# Antibody Fv variants against an archaeal RNA-binding protein

The target is an RNA-binding protein from Candidatus Altarchaeales, possibly a single domain of it.

Target sequence: MCESEIYIIHKGTEVMEKFMDEVVFVNVDNDKITFGKMFGEEKDLTGYKIVAIDLLNHRILTEKI

Starting Fv, with heavy (HC) and light (LC) chains each numbered sequentially: VH: DVQLVESGGGLVQPGGSLRLSCTVSGISVNDYVMTWVRQAPGKGLEYIGYISSGGSTDYADSVKGRFTISKDTSKNTVYLQMNSLRAEDTAVYYCARPSTNKYEDPLWGQGTLVTVSS VL: DIQMTQSPSTLSASVGDRVTITCQSSQNITALFVLSWYQQKPGKAPKLLIYWTRLLESGVPSRFSGSGSGTEFTLTISSLQPDDFATYYCAGAGPDSPLTFGQGTKLEIK

All structures here are computed, and every effect on binding is a prediction drawn from them, not a measurement.

## 1. HC P106K, LC D96N, LC L99Y

This variant is predicted to destabilize the complex severely. In the parent sequence, these CDR3 residues all reach the target: HC P106 rests on G12, LC D96 forms a salt bridge with R59, and LC L99 lies against E14. Lost charge pairing or added bulk could be responsible, but the variant has no reliable pose to show which.

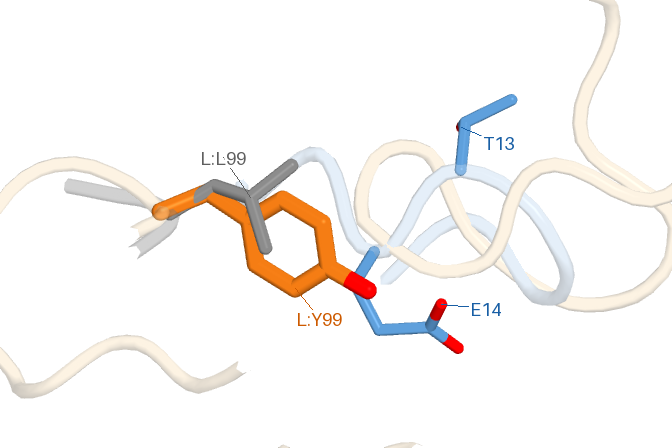
LC L99Y overlaid on the parent pose near target T13 and E14, with the old side chain gray, the new one orange and target residues blue. Each close-up shows one of several predicted models, with close polar atoms joined by dashes; the text goes by what most predictions agree on, which may be fewer bonds.

## 2. HC R97T, LC D96E

The prediction is essentially unchanged. LC E96 preserves the salt bridge to target R59, suggesting that either acid serves. HC position 97, in CDR-H3, only grazes target T13 before and after. The parent sequence is kept.

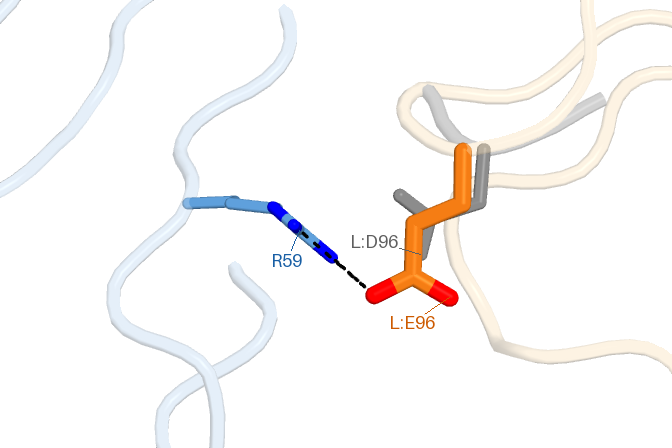
LC D96E beside target R59.

## 3. HC R97G, LC L32R

The variant ranks lower. LC L32, in CDR-L1, normally lies across target A52, D54, R59 and L61. Arginine would bring charge to a partly nonpolar patch beside R59, while glycine may loosen the base of CDR-H3. With no dependable pose, both explanations remain inferences.

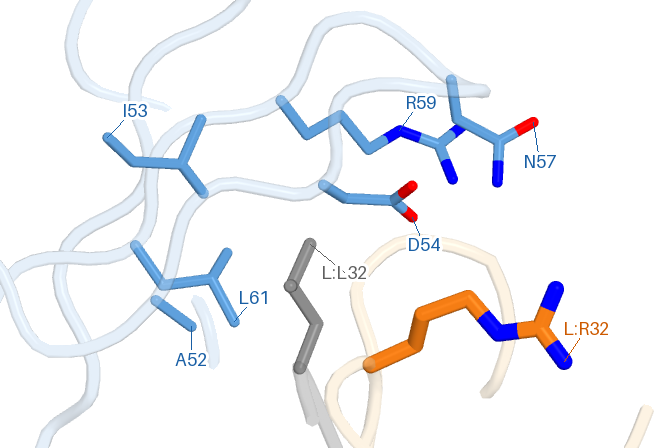
LC L32R near target A52, D54, R59 and L61.

## 4. LC L32W, LC D96E

This pair comes out behind in the prediction and cannot be placed with confidence. Because LC D96E was tolerated in variant 2, tryptophan is the likelier cause. Its indole may be too large for the site that leucine occupies against target A52 and L61.

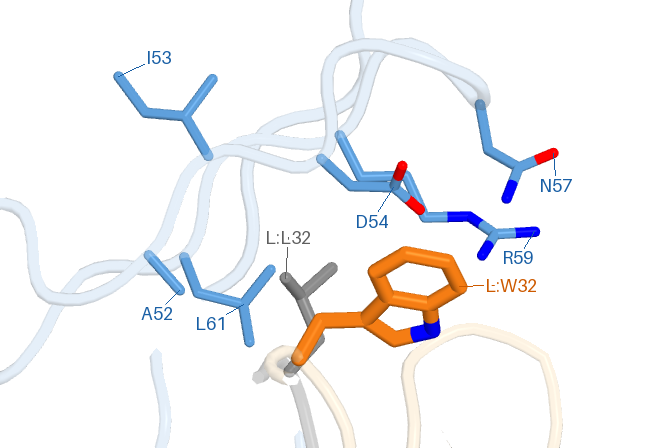
LC L32W near target A52, D54, R59 and L61.

## 5. HC S99G, LC V34I, LC P95V

The modelled interaction holds about level. HC G99 retains the backbone hydrogen bond to target K11 but no longer packs against that residue. LC I34 in CDR-L1 extends from target I9 to E14 and M16, and LC V95 in CDR-L3 adds M16 to Y7 and R59. Losses elsewhere, including HC Y50 against target E17, may offset these gains. The mutations are not retained.

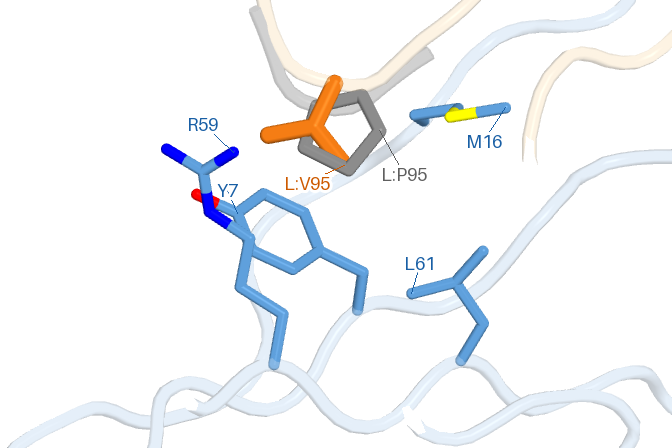
LC P95V among target Y7, M16, R59 and L61.

## 6. LC S36G, LC E57D

The predicted effect is neutral, and the parent sequence stays. LC D57, in CDR-L2, keeps the salt bridge to target K11 while giving up packing against it. Glycine removes the hydrogen bond from LC S36 to target E14, and the one from LC Y38 to E14 also disappears, so these bonds seem dispensable here.

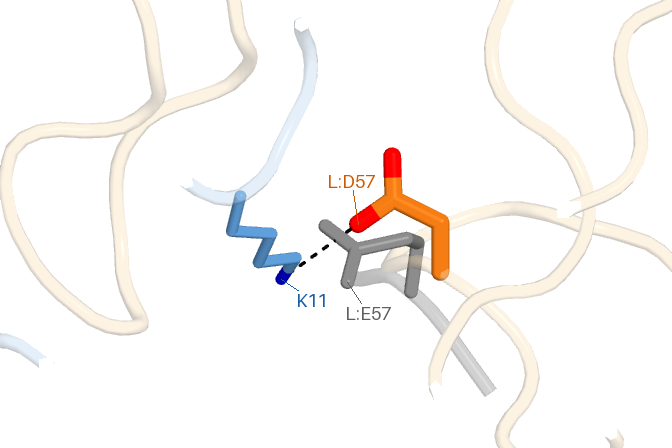
LC E57D beside target K11.

## 7. LC E57R, LC A93L

The modelled interaction gets much weaker, leaving no trustworthy pose. Arginine replaces the acidic partner of target K11 with a like charge. LC A93, in CDR-L3, only brushes target E14 and M16, but may have little room to grow into leucine. Repulsion and crowding are both plausible.

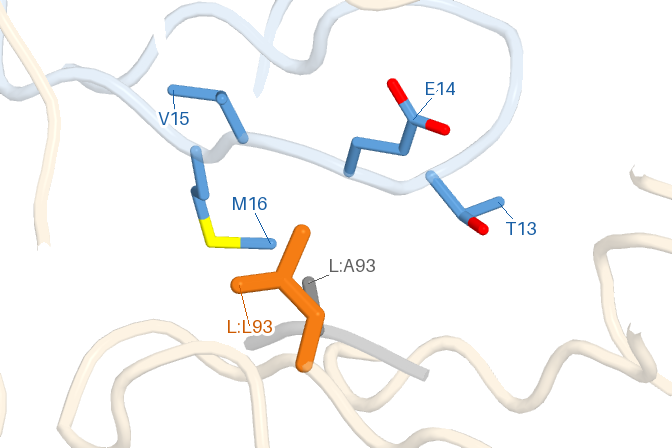
LC A93L near target T13, E14, V15 and M16.

## 8. LC Y51D, LC P95V

These mutations are predicted to destabilize the complex, and the pose becomes uncertain. LC P95V was accommodated in variant 5, which points toward the framework mutation. LC Y51 lies against target K11, E14 and E63, and aspartate may be too short to replace any of that packing.

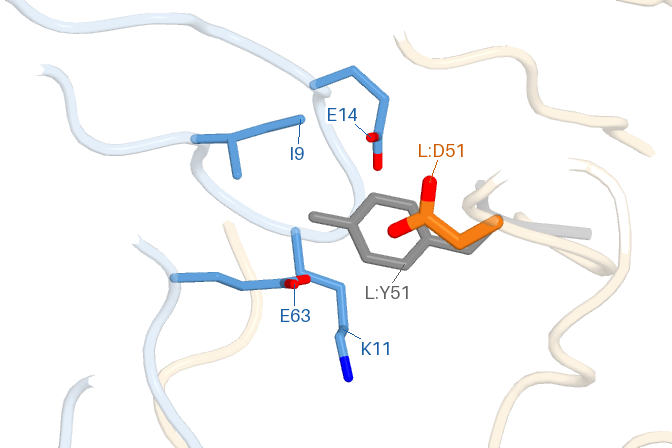
LC Y51D among target I9, K11, E14 and E63.

## 9. LC A31G, LC Y51E

The variant comes out ahead in the prediction and becomes the parent sequence. LC E51 still packs against target E14, perhaps because it reaches farther than aspartate, although its charge sits close to both E14 and E63. LC position 31, in CDR-L1, shifts its marginal contact from target A52 to D54. New hydrogen bonds link HC S99 and LC Y38 to the target backbone at K11 and T13, respectively, while others are lost. The contacts do not clearly explain the gain, and neither mutation is tested alone.

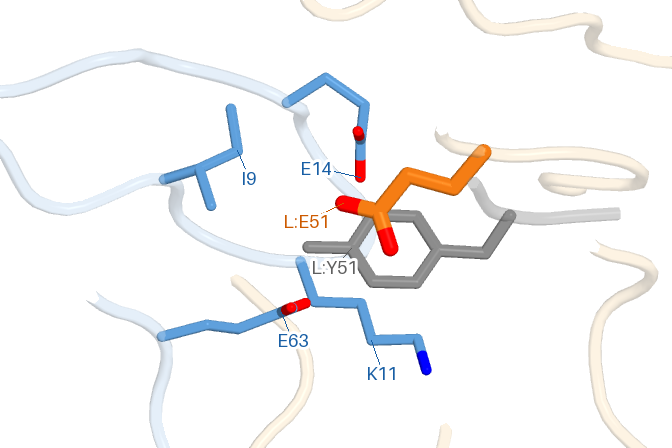
LC Y51E among target I9, K11, E14 and E63.

## 10. HC Y50K, LC E51G, LC G94D

The predicted effect is strongly negative, and no convincing pose emerges. In the parent sequence, HC Y50 of CDR-H2 covers target V15 and E17 and hydrogen-bonds to the K18 backbone, a role lysine may fill poorly. LC G51 has no side chain to meet target E14, and LC D94 puts a charge in CDR-L3 near the nonpolar target M16. Any of these could contribute.

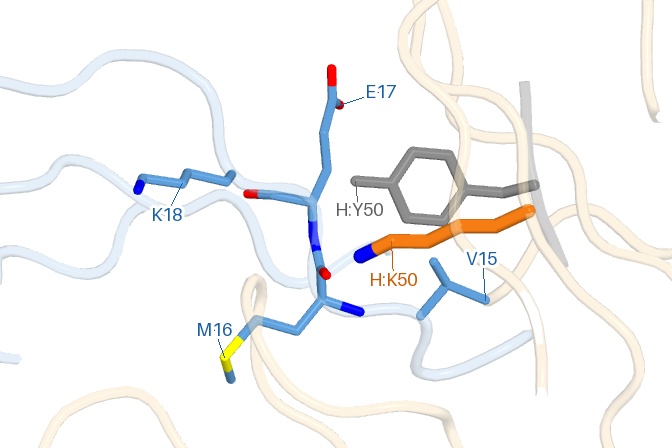
HC Y50K overlaid on the parent pose near target V15, M16, E17 and K18.

## 11. HC R97W, HC P106V, LC L99R

This combination ranks far lower. The original residues gather around target G12, T13 and E14, with HC R97 making only slight contact. Arginine at LC 99 might seem a partner for E14, but it and the tryptophan could crowd this stretch. The pose is too uncertain to tell.

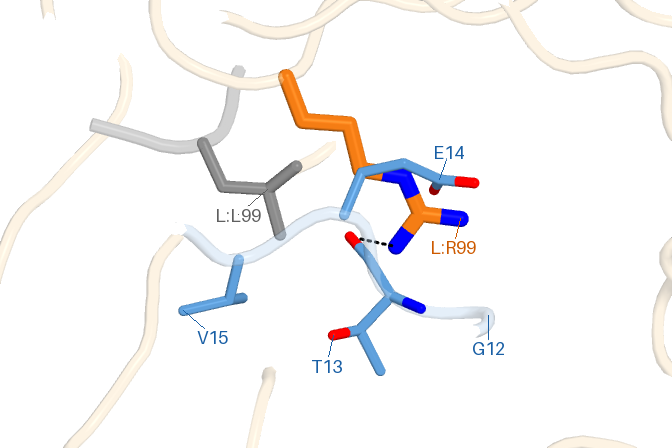
LC L99R near target G12, T13, E14 and V15.

## 12. HC S99G, LC A93R, LC D96N

The variant falls far behind in the prediction and lacks a reliable pose. HC S99G was tolerated in variant 5, although the serine now has an additional hydrogen bond to target K11 to lose. The LC mutations echo variants 7 and 1 by enlarging A93 and removing the charge that pairs with target R59, making them the likelier causes.

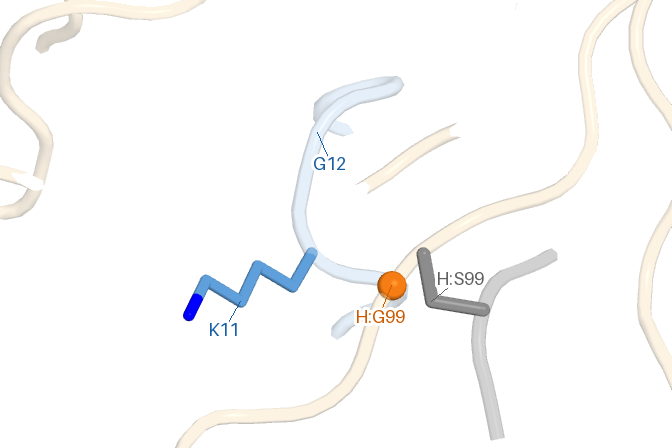
HC S99G beside target K11 and G12.

## 13. HC S52G, LC W52F

The pair is predicted to stabilize the complex and is carried forward. In CDR-L2, phenylalanine keeps contact with target V51 and trades L61 for E63. In CDR-H2, glycine largely gives up the serine's contact with target E17. Elsewhere, the LC L32 backbone gains a hydrogen bond to target D54, LC V34 reaches M16, and LC L48 meets G12. The smaller side chains may let the Fv settle more closely, though their contributions cannot be separated.

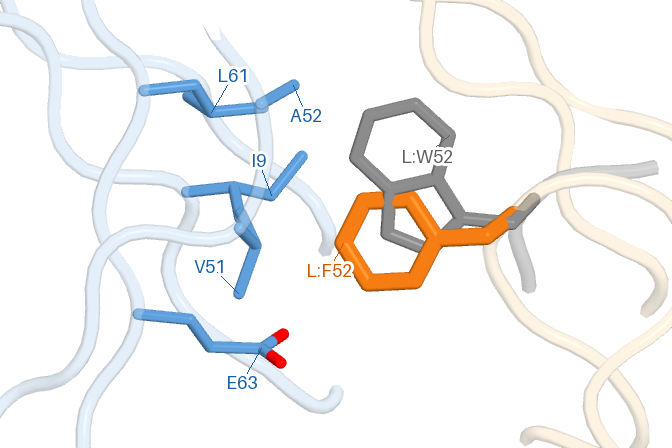
LC W52F among target I9, V51, A52, L61 and E63.

## 14. LC L32F, LC E57D, LC G94Q

The modelled interaction gets weaker. LC F32 spreads onto target Y7, M16 and I60 but loses the backbone hydrogen bond to D54, while LC Q94 still only skims M16. LC D57 keeps its salt bridge to target K11, but one that LC E51 makes to K11 in the current parent sequence is lost. As in variant 4, an aromatic residue at LC 32 may be too bulky.

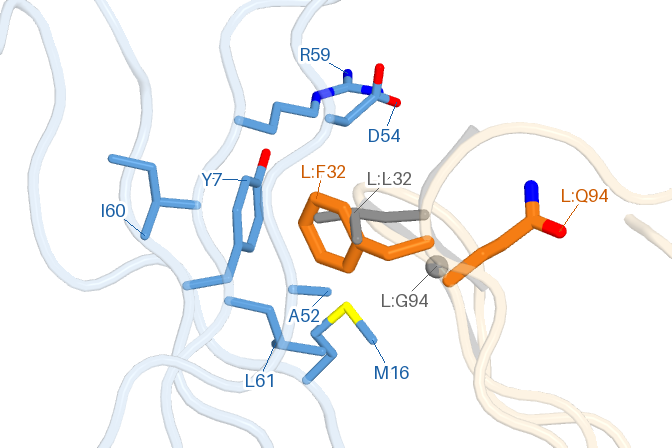
LC L32F and LC G94Q near target Y7, M16, D54, R59, I60 and L61.

## 15. HC P98G, HC N101G, LC E57Q

The predicted effect is negative. Glycine gives up the packing of HC P98 against target H10, while HC position 101 remains peripheral, near target I65. LC Q57 reduces the salt bridge with target K11 to a hydrogen bond, and HC S99 loses a hydrogen bond to the K11 backbone. A more flexible CDR-H3 and the lost charge may both matter.

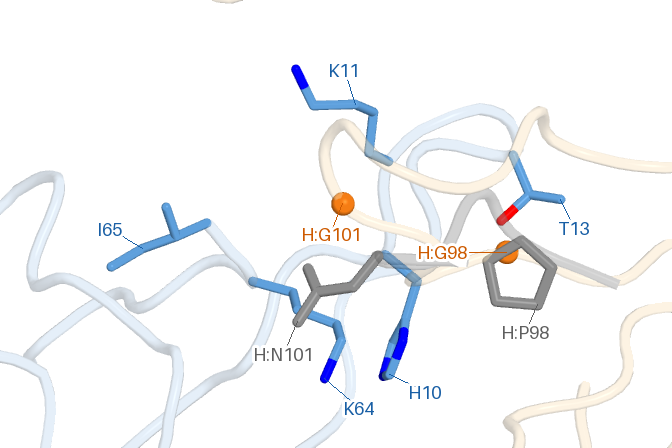
HC P98G and HC N101G near target H10, K11, T13, K64 and I65.

## 16. HC D58N, HC K102E, HC P106T

The variant ranks higher, and its mutations are kept. HC T106 rests on target G12 as proline did. HC positions 58 (CDR-H2) and 102 (CDR-H3) have no persistent target contact before or after. HC Y50 gains a hydrogen bond to the target M16 backbone, whereas HC T35 leaves V15 and HC S99 loses a hydrogen bond to the K11 backbone. These small exchanges do not account for the improvement.

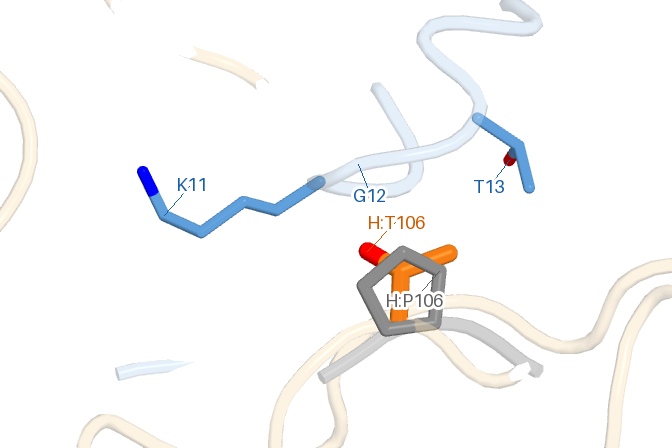
HC P106T near target K11, G12 and T13.

## Final design and interface preferences

Variant 16 is the best overall, ranking far above the starting Fv with a confidently predicted interface. It carries HC S52G, D58N, K102E and P106T, and LC A31G, Y51E and W52F.

Final sequence: VH: DVQLVESGGGLVQPGGSLRLSCTVSGISVNDYVMTWVRQAPGKGLEYIGYIGSGGSTNYADSVKGRFTISKDTSKNTVYLQMNSLRAEDTAVYYCARPSTNEYEDTLWGQGTLVTVSS VL: DIQMTQSPSTLSASVGDRVTITCQSSQNITGLFVLSWYQQKPGKAPKLLIEFTRLLESGVPSRFSGSGSGTEFTLTISSLQPDDFATYYCAGAGPDSPLTFGQGTKLEIK

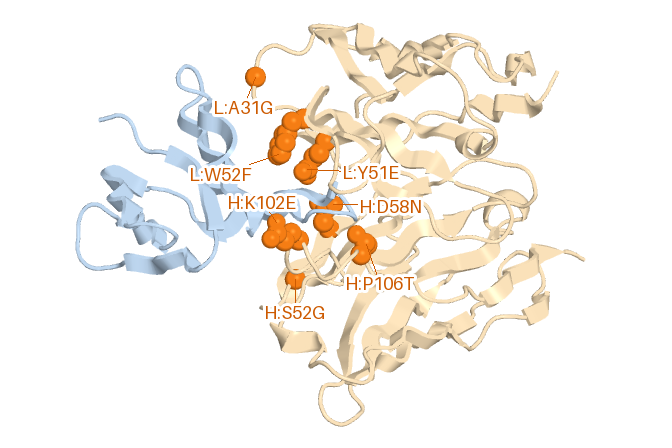
The final complex, with the target pale blue, the binder pale orange and side chains that differ from the start as orange spheres.

The predictions favor a binder that grips the target's K11–T13 loop and covers the neighboring strands. HC S99 and LC Y38 hydrogen-bond to the loop's backbone, HC P98 packs against target H10, and LC L48 and L99 meet target E14. Acids suit the target's basic residues: aspartate or glutamate at LC 57 for K11, and at LC 96 for R59. Glutamate at LC 51 also pairs with K11, despite the acidic target residues nearby.

On the strands, the models favor moderately sized nonpolar side chains: LC L32 against target L61, LC V34 against I9 and M16, LC P95 against Y7 and M16, and LC F52 against I9 and V51. Tyrosine at HC 50 covers target V15 and E17.

The predictions argue against removing the acids at LC 57 and 96, enlarging LC 32, 93, 94 or 99, and shortening LC 51 to aspartate or glycine. Each of these changes was tested only alongside other mutations, so the individual cautions are inferences.